An exposed strand poses a double chemical problem: its backbone offers hydrogen bonds that demand precise alignment, while the side chains around it mix greasy surface with charge. The site considered here, on a BppU N-terminal domain-containing protein from an uncultured Caudovirales phage, was of this kind, and the binder was a nanobody. All structures and binding outcomes below were predicted by computer rather than measured.

Target sequence: MSLNFSHIKADTFDQVNFELKINDVAKNLTGAIIRMQLRTNADNVTPALSLTSVGSAGITITSPTAGLFRINTQIIDIPVYDYEYDIEIKFADNTVKTYVQGIFSITQEITR

Starting nanobody: EVQLVESGGGLVQAGGSLRLSCVASGITVEDSELAWYRQPPGNERDWVATIVRALRMYADSVKGRFTVSRDNAKNTLYLQMNSLEPEDTATYYCWDDEGRIWGQGTLVTVSS

Backbone model:
Amino acid sequence: MSLNFSHIKADTFDQVNFELKINDVAKNLTGAIIRMQLRTNADNVTPALSLTSVGSAGITITSPTAGLFRINTQIIDIPVYDYEYDIEIKFADNTVKTYVQGIFSITQEITR
Amino acid sequence: EVQLVESGGGLVQAGGSLRLSCVASGITVEDSELAWYRQPPGNERDWVATIVRALRMYADSVKGRFTVSRDNAKNTLYLQMNSLEPEDTATYYCWDDEGRIWGQGTLVTVSS
């Protein structure tokens, strides 16, 4: 499923709150790891931005049993580009699913 | 032809609850990316919540108080609003992201 973001370079990115439900039942995120990476294309070895729920480094699982997590408020200061991104969840049973993907656009700030 | 028709707005006391409905035609709510927006008097439209397949997303201002859901049999999108505050006063709109279609809006007034 495609979801696109747009963000001005070096601005504060306000948090985005997520709830994951499968068949109207909250998906248990206990023991899960959530990652989000932005790349200029999928083939690049190094992402332009890498966020993870490990250590709440850009992503926080706020209520695991309720399926709640967020992309944290943070400064995003990467070069201007229309990046490809996805959000991947690795569950405690080692199942890996990509629930969100799309374009994350970084646009040029005018005031510096 | 895609049509979205909101209803359920009205006057409610602070701390109260209200459920908005958005009846869709020309699309299937189960397969669509749908959202609620609101426009406070004299202000721009602000994003409130999005539902797409398994994922529900919420603005920080409504997290924990508002719940987006759908009834596939009635082809209807819902917004359950609890713990309403005067700042929630706005015209609420349903939005179909793929079709780029707005509903007509339904007014919610929260009195102190």

Residues are numbered sequentially along each chain, not by an antibody scheme. At the start, the binder's CDR2 lay along the strand, with Ala54, Arg56 and Tyr58 bonded backbone to backbone with target Lys21, Glu19 and Asn17, respectively. Each round tested a mutation against the template, meaning the best design so far.

With phenylalanine in place of Tyr58, the binder in the first round was predicted to hold the target about as strongly as before. Both residues hydrogen-bonded to target Asn17 through their backbone, so the hydroxyl seemed dispensable. The template kept tyrosine.

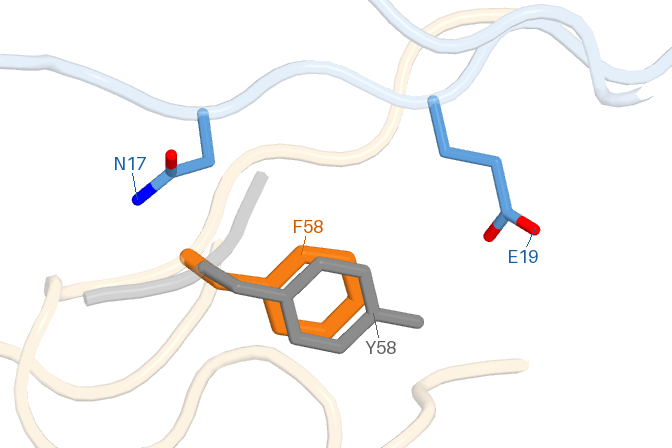
Phenylalanine (orange) in place of Tyr58 (gray), with target Asn17 and Glu19 in blue. These views use one predicted model apiece and draw its polar contacts as dashes; only those that persist from model to model count as bonds in the text.

The second round modelled arginine in place of Leu55, which appeared to impair binding severely. Leucine had rested against target Phe18, Leu20 and Val100, whereas the variant could not be placed reliably. That hydrophobic patch probably had no way to accommodate a long, charged side chain.

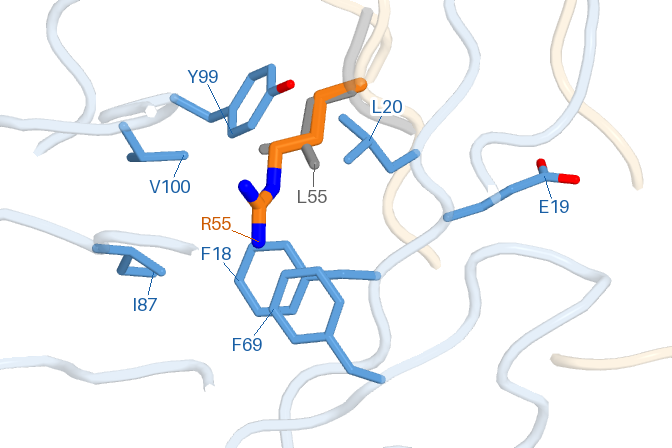
Arginine in place of Leu55, overlaid on the template's pose, near target Phe18, Leu20 and Val100.

For histidine in place of Tyr58, the prediction was a steep decline in affinity. No dependable pose remained to show the bonds to target Asn17. Since phenylalanine had been tolerated, histidine's smaller, more polar ring may have been responsible, though backbone contacts alone did not explain this.

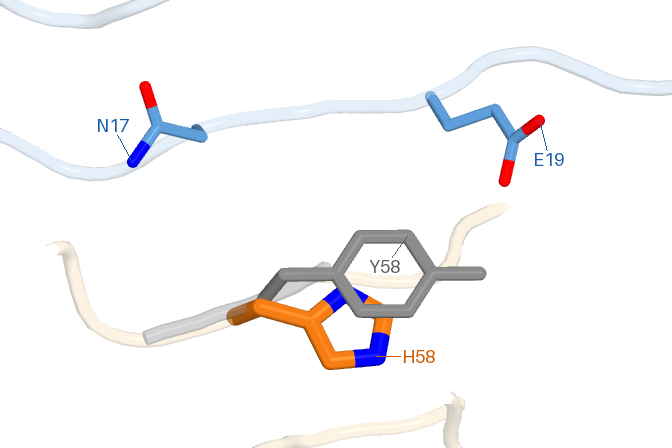
Histidine in place of Tyr58, beside target Asn17 and Glu19.

In the variant with lysine in place of Arg56, computed affinity fell sharply. Arginine had lain against target Lys21 and formed a salt bridge with Asp24, while lysine left the binding geometry uncertain. A positive charge alone was apparently insufficient.

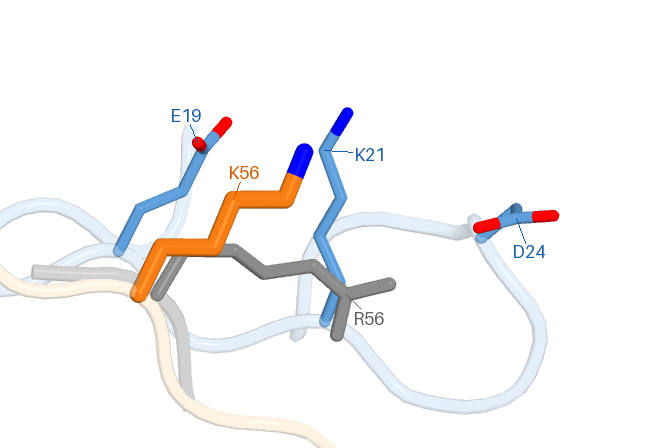
Lysine in place of Arg56, with target Glu19, Lys21 and Asp24.

Given glycine in place of Arg53, the binder was expected to bind more strongly. Arginine's contact with target Met1 all but vanished, yet binder Ala54 now reached target Tyr99, and binder Leu55 reached target Phe69. Glycine's backbone freedom may have let the loop settle against these aromatic rings. This variant became the template.

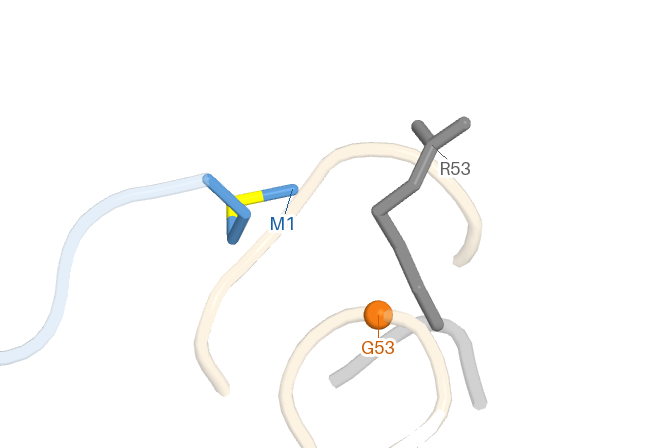
Glycine in place of Arg53, near target Met1.

The sixth round modelled leucine in place of Met57, and it appeared to enhance binding. Leucine preserved methionine's contacts with target Leu3 and Phe18 and added Val16, suggesting that a branched hydrocarbon fitted this nonpolar surface better. It was carried forward alongside Gly53.

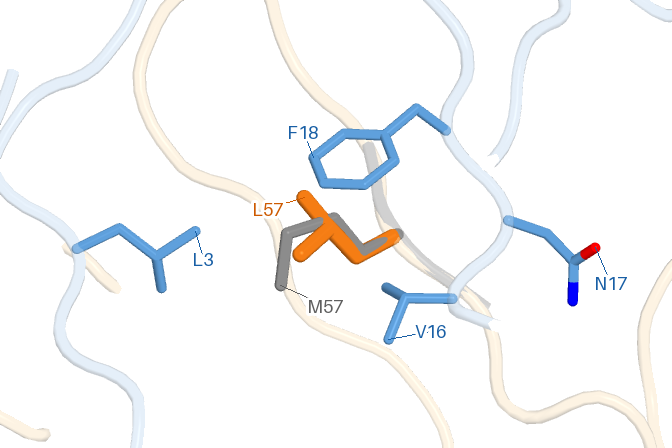
Leucine in place of Met57, with target Leu3, Val16 and Phe18.

Threonine in place of Leu55 brought a large predicted decline from the template. By now leucine touched target Phe18, Leu20, Phe69, Tyr99 and Val100, and without it no convincing complex emerged. Threonine was probably too short, and perhaps too polar, for this cluster.

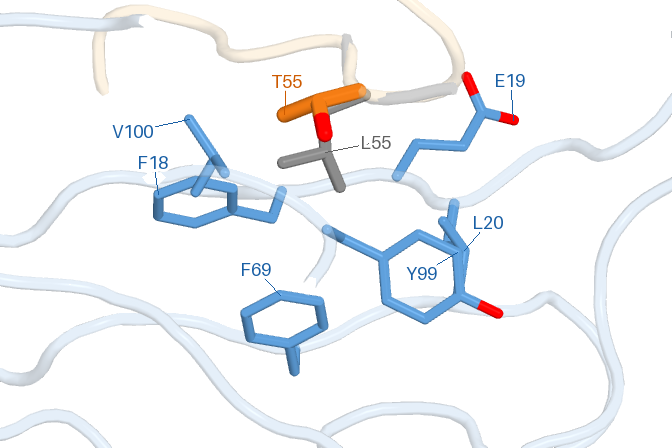
Threonine in place of Leu55, overlaid on the template's pose, near target Phe18, Leu20, Phe69, Tyr99 and Val100.

For the variant with isoleucine in place of Thr28, modelled affinity stayed about level. Neither side chain at this CDR1 position made lasting contact with the target, so the extra hydrocarbon presumably had nothing to cover. Threonine stayed.

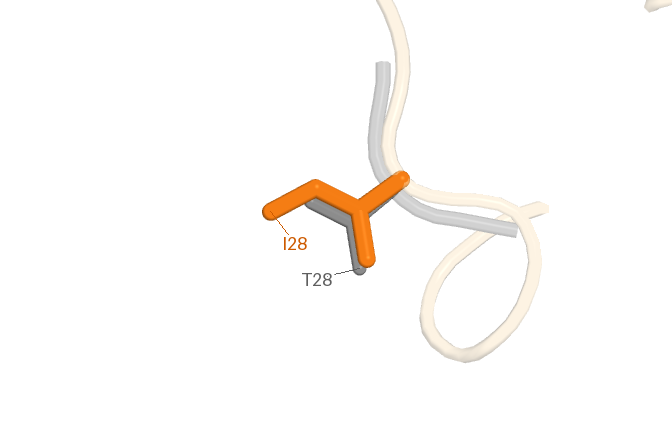
Isoleucine in place of Thr28, with no target residue near enough to show.

With serine in place of Leu57, the binder was predicted to bind far less strongly. Leucine had covered target Leu3, Val16 and Phe18, but the serine variant had no well-defined placement. Unlike methionine or leucine, a small polar residue likely offered too little nonpolar surface.

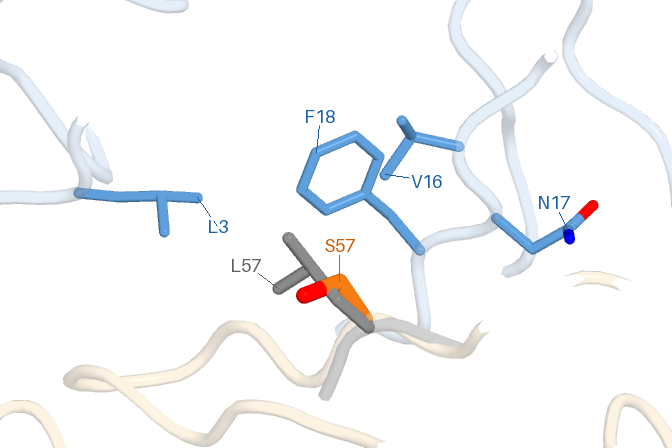
Serine in place of Leu57, with target Leu3, Val16 and Phe18.

Round ten modelled aspartate in place of Arg56, which appeared to weaken binding greatly. The template's salt bridge to target Asp24 gave way to an uncertain pose. Repulsion from target Glu19 and Asp24 was plausible, although lysine's poor showing meant that charge could not be the whole explanation.

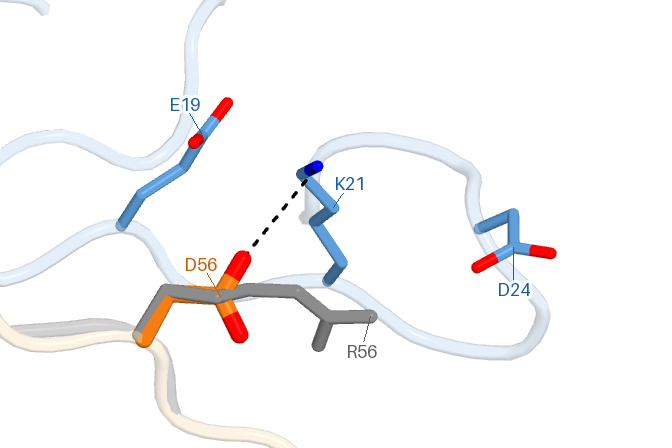
Aspartate in place of Arg56, with target Glu19, Lys21 and Asp24.

For alanine in place of Glu33, the prediction was a large improvement over the template. This CDR1 residue only grazed target Ser2 and Leu3 in either form, but the contacts around it shifted. Binder Trp47 now met target Val16, and binder Thr50 and Val52 took over target Leu3 from binder Leu57. Removing a charged group that prefers water may have allowed these surfaces to close together. Ala33 joined the template.

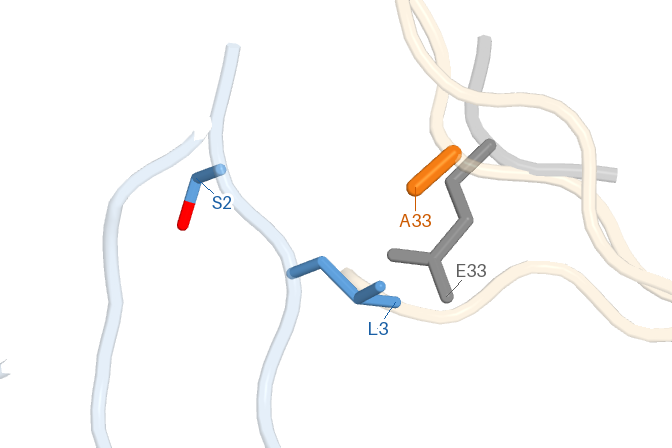
Alanine in place of Glu33, beside target Ser2 and Leu3.

In the variant with glycine in place of Ser32, computed affinity held roughly steady. Both residues merely brushed target Met1, so there seemed little to gain or lose. Serine was retained.

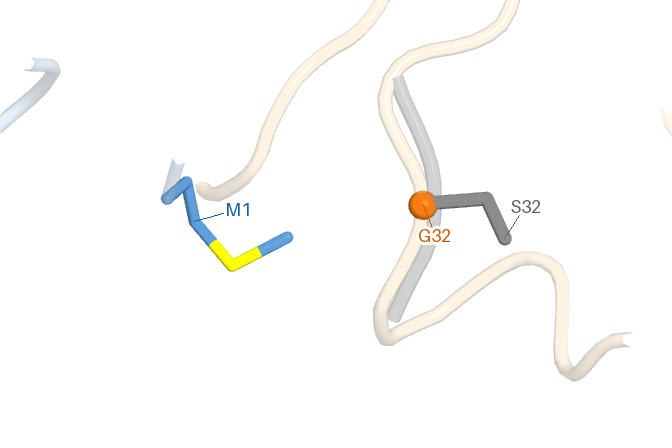
Glycine in place of Ser32, near target Met1.

Given valine in place of Leu55, the binder was expected to bind much more weakly. Valine still touched target Phe18 and Val100 but missed Leu20, Phe69 and Tyr99. Binder Val52 also lost target Val100, while binder Leu57 regained target Leu3. Because valine is itself nonpolar, this pointed to a need for leucine's reach and shape.

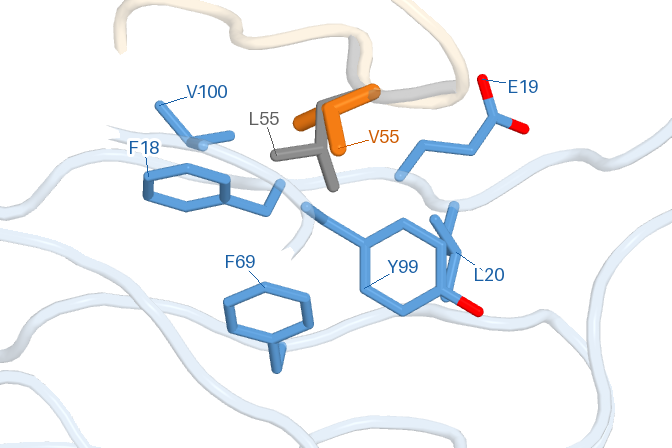
Valine in place of Leu55, with target Phe18, Leu20, Phe69, Tyr99 and Val100.

Round fourteen modelled leucine in place of Arg56, and binding appeared essentially unaffected. Leucine kept the backbone bond and packing with target Glu19, while giving up the Lys21 contact and the Asp24 salt bridge. The bridge therefore seemed optional, at least in this template. The contacts did not explain why lysine, tried on an earlier template, had fared so much worse. Arginine stayed.

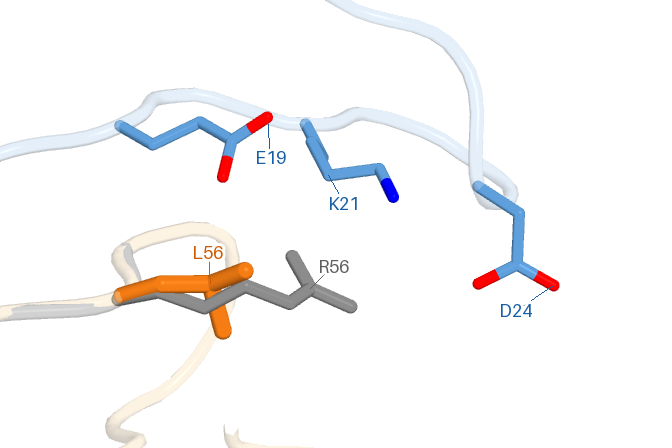
Leucine in place of Arg56, with target Glu19, Lys21 and Asp24.

Leucine in place of Val52 brought a decline in predicted affinity. Both residues touched target Met1, Leu3 and Val100, but binder Thr50 lost its contact with target Leu3. The larger side chain may have crowded that corner, and the template kept valine.

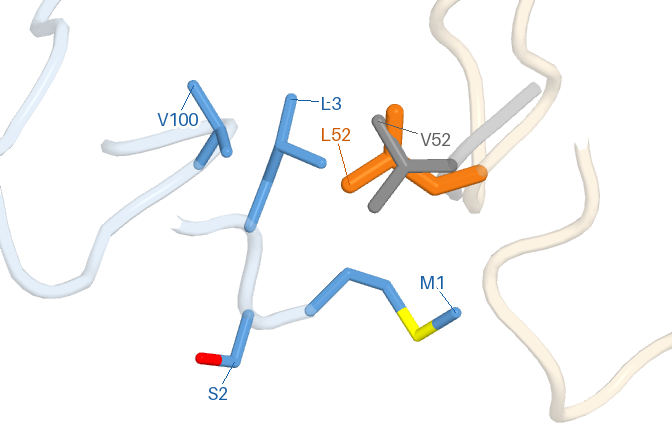
Leucine in place of Val52, with target Met1, Leu3 and Val100.

For the variant with isoleucine in place of Ala59, modelled affinity stayed about level. Each residue only skimmed target Asn17, so the added bulk apparently found no useful partner. The mutation was not kept.

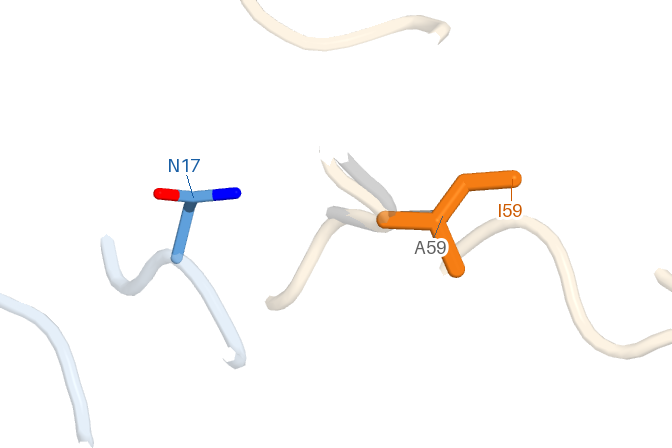
Isoleucine in place of Ala59, beside target Asn17.

The best design overall carried alanine in place of Glu33, glycine in place of Arg53 and leucine in place of Met57. Its interface was modelled with confidence, and it was predicted to bind far better than the starting nanobody.

Final sequence: EVQLVESGGGLVQAGGSLRLSCVASGITVEDSALAWYRQPPGNERDWVATIVGALRLYADSVKGRFTVSRDNAKNTLYLQMNSLEPEDTATYYCWDDEGRIWGQGTLVTVSS

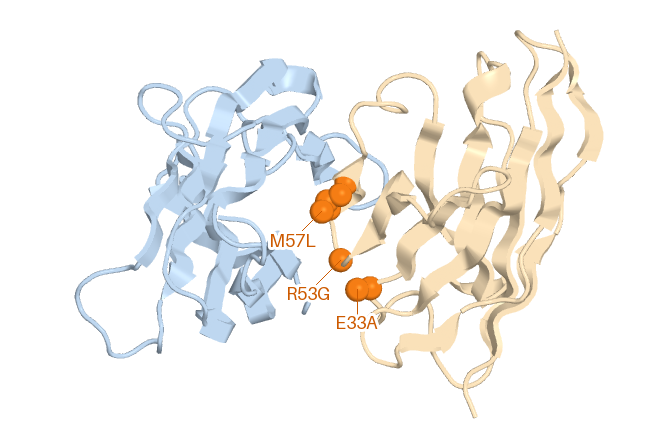
The whole final complex, with the target pale blue, the binder pale orange and side chains that differ from the start as orange spheres.

Taken together, the predictions favored a CDR2 whose backbone paired with the target strand at binder positions 54, 56 and 58, with nonpolar side chains in between. Leucine suited position 55, where it reached target Phe18, Leu20, Phe69, Tyr99 and Val100, and position 57, where it covered target Val16 and Phe18. Position 58 accepted tyrosine or phenylalanine, and position 56 arginine or leucine. Around this core, smaller residues were preferred: alanine at 33, valine at 52 and glycine at 53. The predictions argued against charged or shorter side chains at 55, serine at 57, histidine at 58, lysine or aspartate at 56, and the extra bulk of leucine at 52.